# Side-chain changes in a minibinder against a Fulvivirga DUF3820 protein

The target is a DUF3820 family protein from Fulvivirga, possibly a single domain of it. Its binding site combines an aromatic-rich helical surface with neighbouring loops, and the binder is a 90-residue minibinder.

Target sequence: MDGIDMNKARQEMAELLEYRMPFGKYKGTKLMKLPVDYLVWFKQNGFPAGKLGRYLQIVLEFKG

Starting binder sequence: SIDLPADVESLSVSVRMDGGRKQVEVRVEVDGKKYRFVAKKGFGVLITRPDGKTYFFSEDDESEVDLSPLSPEEKELAKKVLKAIQKLLQ

The predicted pose of the binder on its target:
């Protein structure tokens, strides 16, 4: 396994699964529950910098 | 320092329907720096800075909006553009 910290990867996946949208229409909704059209909007116009954007991109890959 | 809209070097505003929701795009150039704002009714606002990094904000004044990644001048620009976007989305 090239350069992967398995403990850190496990922590981030666990955090991602419980991560909730911080504001907007879907505030409080787990990212995994977000509609695909909402996630596609971020892809079309840019995922936000930081943790939120990384997690949104991963979630879209799972759902789409 | 930057005052809107008198100090902008270029401004492009488009409004369209996207998936049954109104979407507004504002491209503004100030001091040789290009900014892009994209807002979709009910989704929020995305701001792309000249370095290509994008930041997500609420379209709603009552939501907490963390503008800390922006410089003081960029915050003032963003606040004025966001007010205009809110009117266009109504």

Structures and outcomes alike are computed, so each verdict comes from a prediction of the complex and not from an assay.

The helical part of the target site comprises D37, Y38, W41, F42, Q44 and N45. One target loop contributes M21, F23, G24, K25 and K27, and another contributes G46 through A49. Each mutant is made from, and compared with, the working design, meaning the best binder so far. All changes are in the binder.

## T48Y and E64W

With T48Y and E64W together, the modelled interface deteriorates sharply. Binder T48 in strand 4 only grazes target N45, as E64 in helix 1 does target F23. The mutant cannot be placed reliably on the target. The larger rings may not fit, but their effects cannot be separated, and neither is kept.

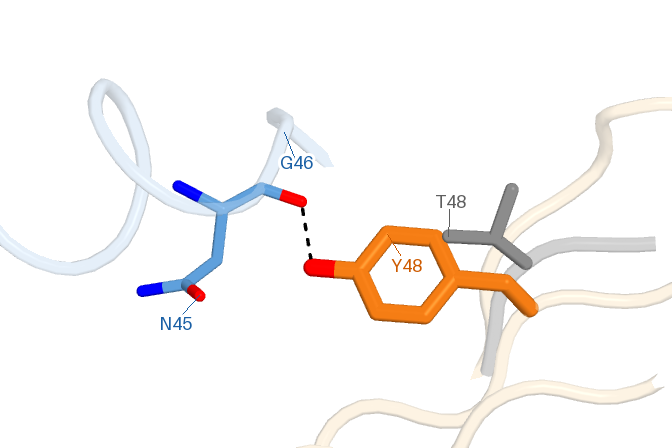
T48Y beside target N45 and G46, with the old side chain in gray, the new one in orange and target residues in blue. Each close-up shows one of several predicted models, with close polar atoms joined by dashes; the discussion ignores those that don't recur across predictions.

## F56L

F56L improves the modelled interface and enters the working design. From strand 5, the phenylalanine lies against target M21, F23, W41, F42 and P48, whereas leucine touches only F23, F42 and P48. A smaller nonpolar side chain may settle more easily among the target's rings, even though it reaches fewer of them.

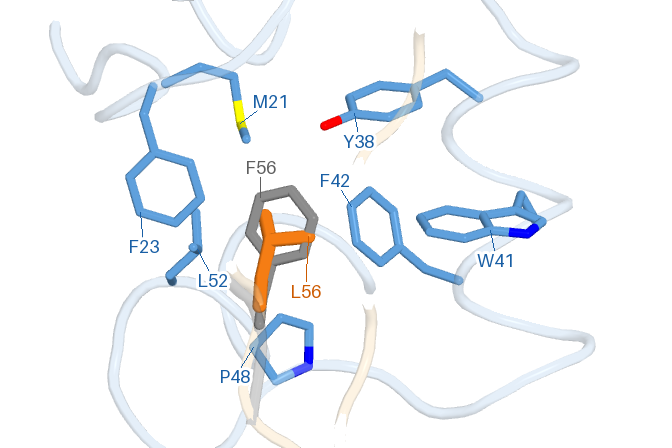
F56L among target M21, F23, W41, F42 and P48.

## K40E

The modelled interface deteriorates with K40E, so lysine stays. Both side chains rest on target W41 from strand 3, and glutamate adds a hydrogen bond to it. The contacts alone do not explain the loss. One possibility is that negative charge is unwelcome beside the tryptophan ring, on a helix that also carries target D37.

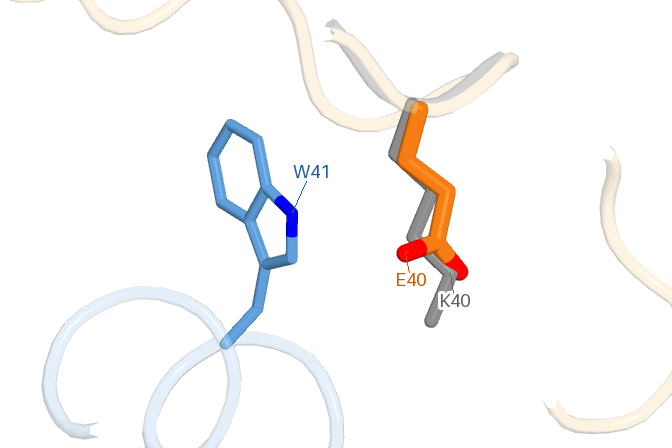
K40E next to target W41.

## S68L

S68L yields an improved modelled interface and is carried forward. The serine, in a binder loop, has no consistent partner, while leucine reaches target F23. Binder E64 now packs against that ring too. The gain plausibly comes from covering more of a hydrophobic side chain on the target's loop.

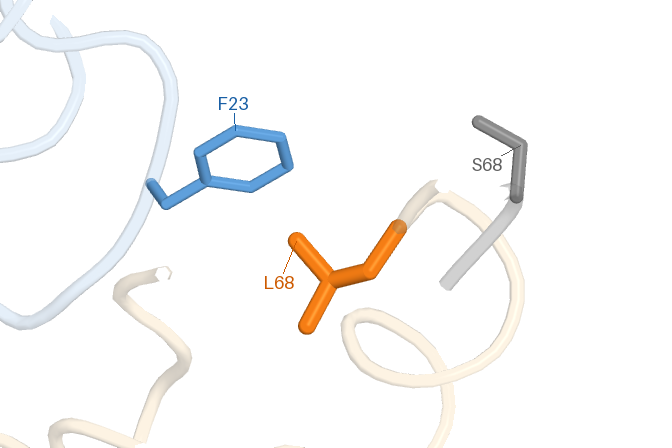
S68L near target F23, with the old binder superimposed on the new pose.

## L46W

A large deterioration of the modelled interface follows L46W, and the change is dropped. Leucine in strand 4 sits against target W41, F42 and N45. With tryptophan, no dependable arrangement of the complex emerges, which suggests that this central position lacks room for an indole ring.

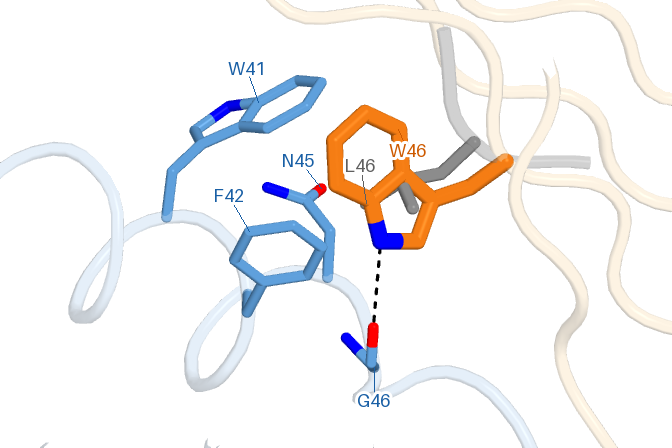
L46W with target W41, F42, N45 and G46.

## L56R

L56R makes the modelled interface deteriorate severely. Arginine keeps leucine's contacts with target F23 and F42 and adds a hydrogen bond to target Y38, while binder T54 comes against target G46. These additions probably cannot repay the cost of placing a charge in an aromatic patch. The working design retains leucine.

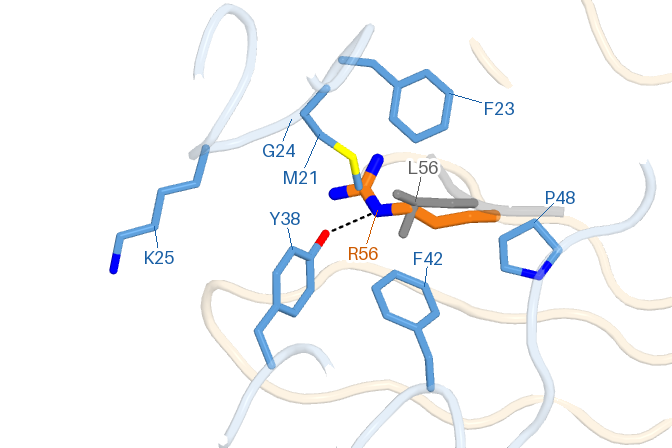
L56R amid target M21, F23, Y38, F42 and P48.

## T54I

T54I leaves the modelled interface essentially unchanged and is not adopted. Threonine in strand 5 forms a backbone-to-backbone hydrogen bond with target A49. Isoleucine preserves it and also touches target G46, F47 and P48. The backbone pairing, available to either residue, may matter more than extra side-chain contact with this loop.

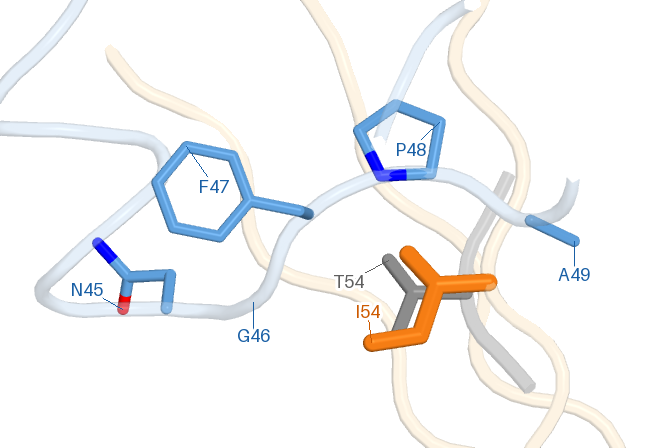
T54I alongside target G46, F47, P48 and A49.

## V38N

The modelled interface holds about level with V38N, and valine remains. Both residues contact target N45 from strand 3, and asparagine also hydrogen-bonds to it. A bond between two polar groups may gain little when it merely replaces their bonds to water.

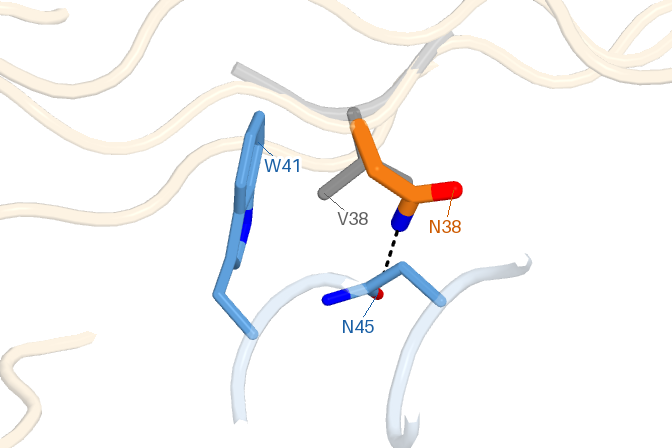
V38N near target W41 and N45.

## G44W

Under G44W the modelled interface deteriorates greatly. Glycine in strand 4 only brushes target W41. Tryptophan spreads across target M21, G24, K25, Y26, Y38, W41 and F42, and hydrogen-bonds to the backbone of target F23 and K25.

Other contacts shift as well: binder Q23 gains a hydrogen bond to target N45, binder L56 reaches target P48 and L52, and binder F43 loses target D37. The ring seems to wedge into a close-fitting region and disturb its surroundings. Glycine is kept.

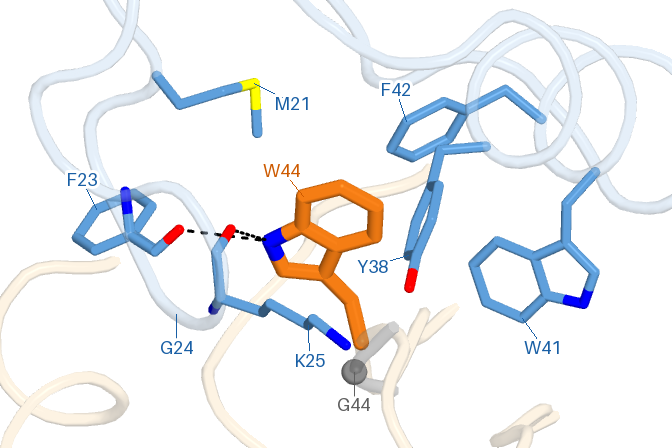
G44W among target M21, F23, G24, K25, Y38, W41 and F42.

## V13A and L67E

Combining V13A with L67E makes no appreciable difference to the modelled interface, and the pair is set aside. Binder position 13 in strand 1 has no stable target contact as either residue. In helix 1, glutamate touches target F23 as leucine does, presumably through the nonpolar stem of its side chain.

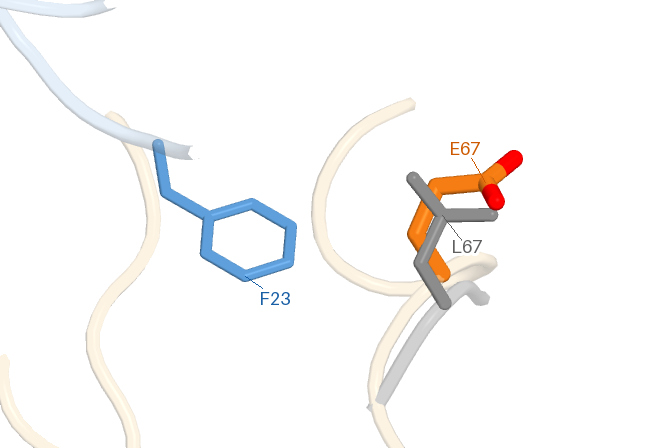
L67E beside target F23.

## S10A and L67E

Combining S10A with L67E improves the modelled interface, and both join the working design. Binder position 67 again keeps its contact with target F23, while position 10 in strand 1 has no lasting contact before or after. The difference from the previous mutant hints at a role for the strand 1 changes, but L67E is never tested alone and the contacts do not explain the gain.

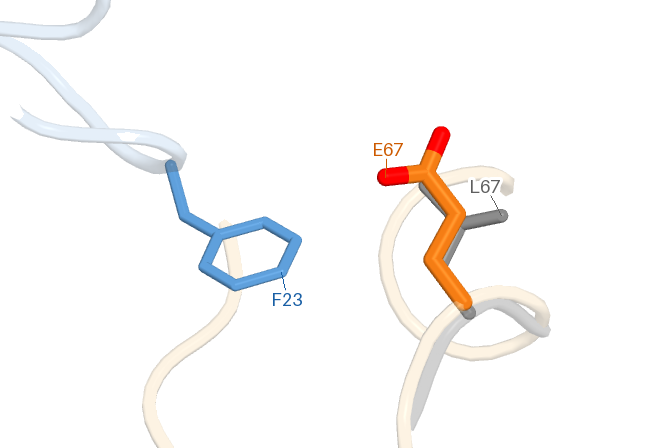
L67E and the ring of target F23.

## K40R

After K40R the modelled interface is much the same, so lysine is retained. Arginine lies against target W41 just as lysine does. Since glutamate fares worse here, the position appears to prefer a long, positively charged side chain, a type that often pairs well with tryptophan.

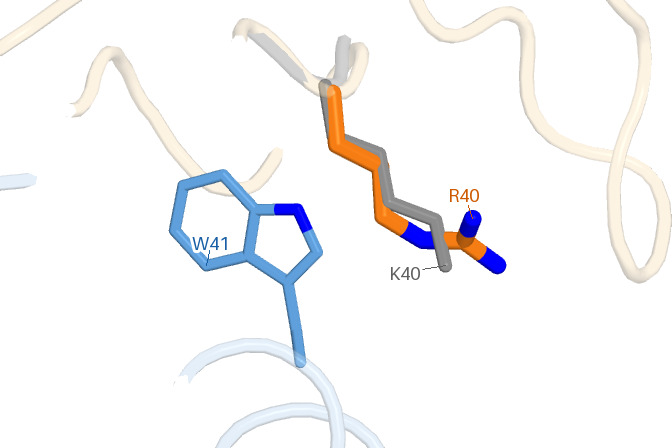
K40R next to target W41.

## F43Y and L68R

The mutant carrying F43Y and L68R shows a steep deterioration of the modelled interface and is discarded. Tyrosine in strand 4 preserves phenylalanine's contacts with target D37, Y38 and W41. Arginine in the loop, however, loses leucine's contact with target F23. Binder E64 and E67 also leave that ring, and E64 loses a hydrogen bond to the backbone of target G24. The lost contacts point toward L68R, although a cost from the tyrosine hydroxyl cannot be excluded.

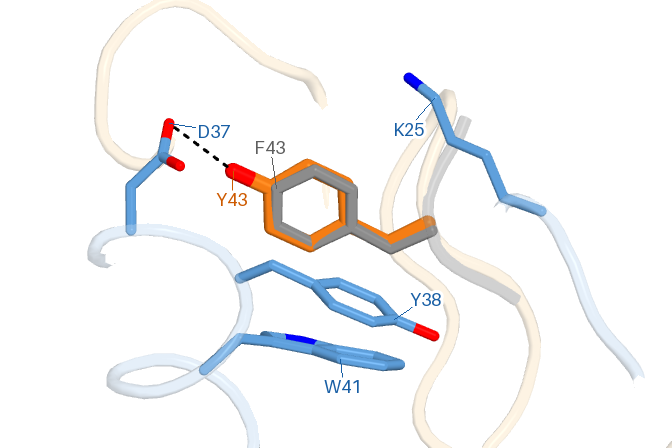
F43Y with target K25, D37, Y38 and W41.

## Q23H

Q23H has little effect on the modelled interface, and glutamine stays. From strand 2, either side chain forms a hydrogen bond with target W41. Histidine has polar atoms at a similar reach, which probably lets it fill the same role.

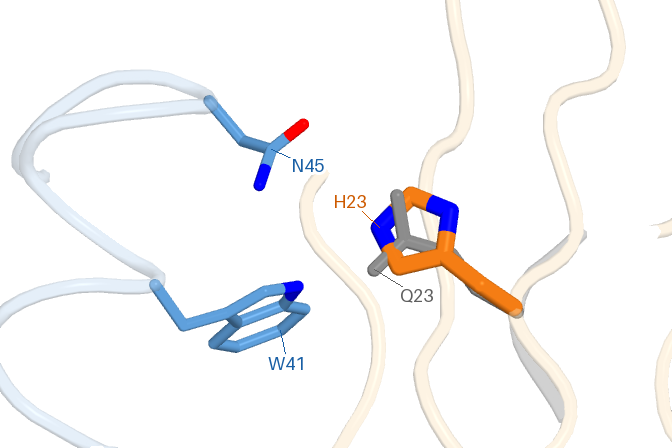
Q23H near target W41 and N45.

## L46M and E64D

The modelled interface deteriorates when L46M accompanies E64D, and neither is carried forward. Methionine maintains leucine's contacts with target W41, F42 and N45. Aspartate still touches target F23 but, one carbon shorter than glutamate, lacks the hydrogen bond to the target G24 backbone. That missing bond, the greater flexibility of methionine, or both could account for the decline.

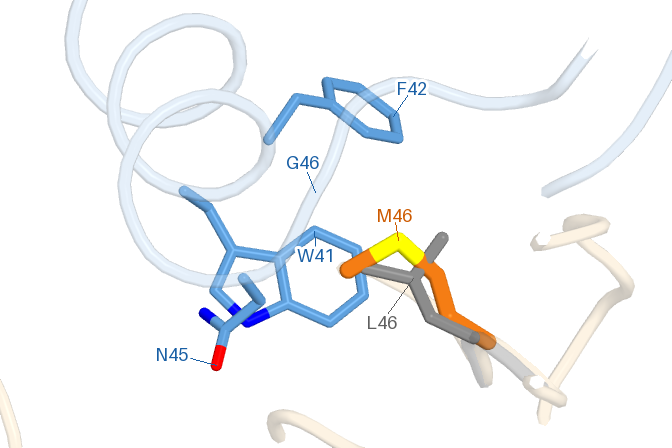
L46M beside target W41, F42, N45 and G46.

## V38F and F43N

Together, V38F and F43N cause the modelled interface to deteriorate heavily. Phenylalanine at binder position 38 reaches target W41 as well as N45. Asparagine at binder position 43 still touches target Y38 and W41, with a backbone hydrogen bond to Y38, but gives up target D37. Binder Q23 also loses its hydrogen bond to target W41. Removing one ring and adding another may upset the fit around that tryptophan, though neither change is isolated. Both are dropped.

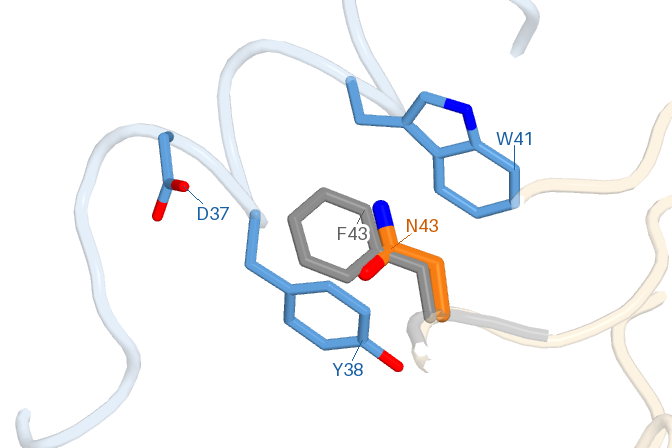
F43N with target D37, Y38 and W41.

## L46D

With L46D, the modelled interface deteriorates drastically, and leucine stays. In place of leucine's fit against target W41, F42 and N45, the prediction offers no trustworthy placement of the binder. Aspartate is short and charged, so it would probably both underfill this space and pay heavily for leaving water.

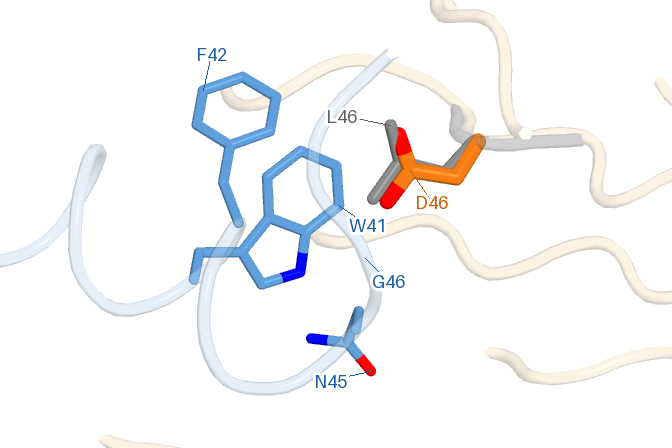
L46D near target W41, F42, N45 and G46, with the mutant superimposed on the earlier design's pose.

## Q23R and E64Y

Pairing Q23R with E64Y brings a deterioration in the modelled interface, leaving the working design as it is. Arginine hydrogen-bonds to target N45 instead of W41. Tyrosine touches target F23 but lacks glutamate's bond to the target G24 backbone. Binder E67 and L68 lose target F23, and binder K53 loses target A49. The tyrosine may displace its neighbours, but the redirected bond from arginine could also contribute.

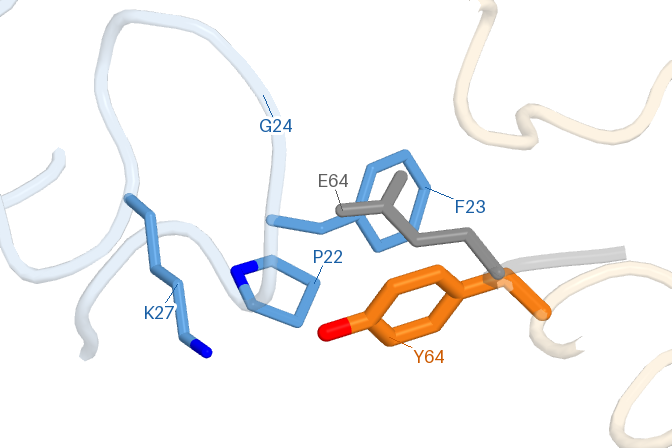
E64Y beside target P22, F23, G24 and K27.

## The design with S10A, F56L, L67E and S68L

The best design overall carries S10A, F56L, L67E and S68L. Its modelled interface is greatly improved over the start and is predicted with confidence.

Final binder sequence: SIDLPADVEALSVSVRMDGGRKQVEVRVEVDGKKYRFVAKKGFGVLITRPDGKTYLFSEDDESEVDELPLSPEEKELAKKVLKAIQKLLQ

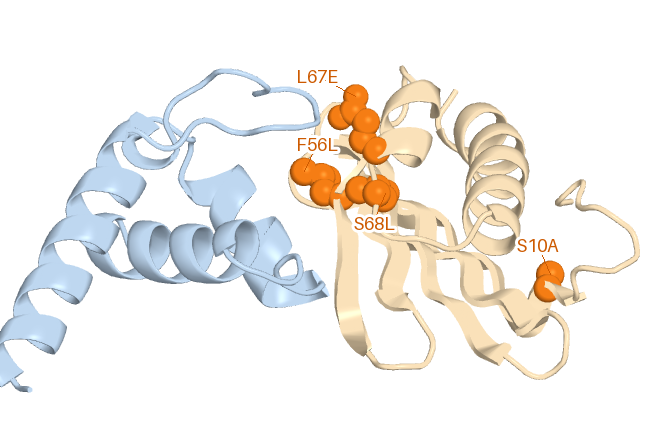
The whole final complex, with the target in pale blue, the binder in pale orange and side chains that differ from the start as orange spheres.

## What the predictions favor

The predictions favor a nonpolar core of moderate size against the target's aromatic residues. Binder L46 meets target W41, F42 and N45, binder L56 meets target F23, W41 and F42, and binder F43 covers target D37, Y38 and W41. Leucine fares best among the residues tried at binder positions 46 and 56. The case for F43 is less direct, because it is changed only in pairs.

Target F23 is best served by a nonpolar side chain at binder position 68, supported by binder E67 and E64, the latter long enough to bond to the target G24 backbone. Around target W41, the predictions favor lysine or arginine at binder position 40 and accept glutamine or histidine at 23. Binder position 54 pairs with target A49 through its backbone and tolerates isoleucine, while position 38 tolerates asparagine.

In the binder, the changes to avoid are charge at 46 or 56, tryptophan at 44 or 46, and glutamate at 40, along with combinations that loosen the contacts around target F23 and G24. An added hydrogen bond or a wider contact surface does not by itself improve the modelled interface; size and polarity that suit the local surface appear to matter more.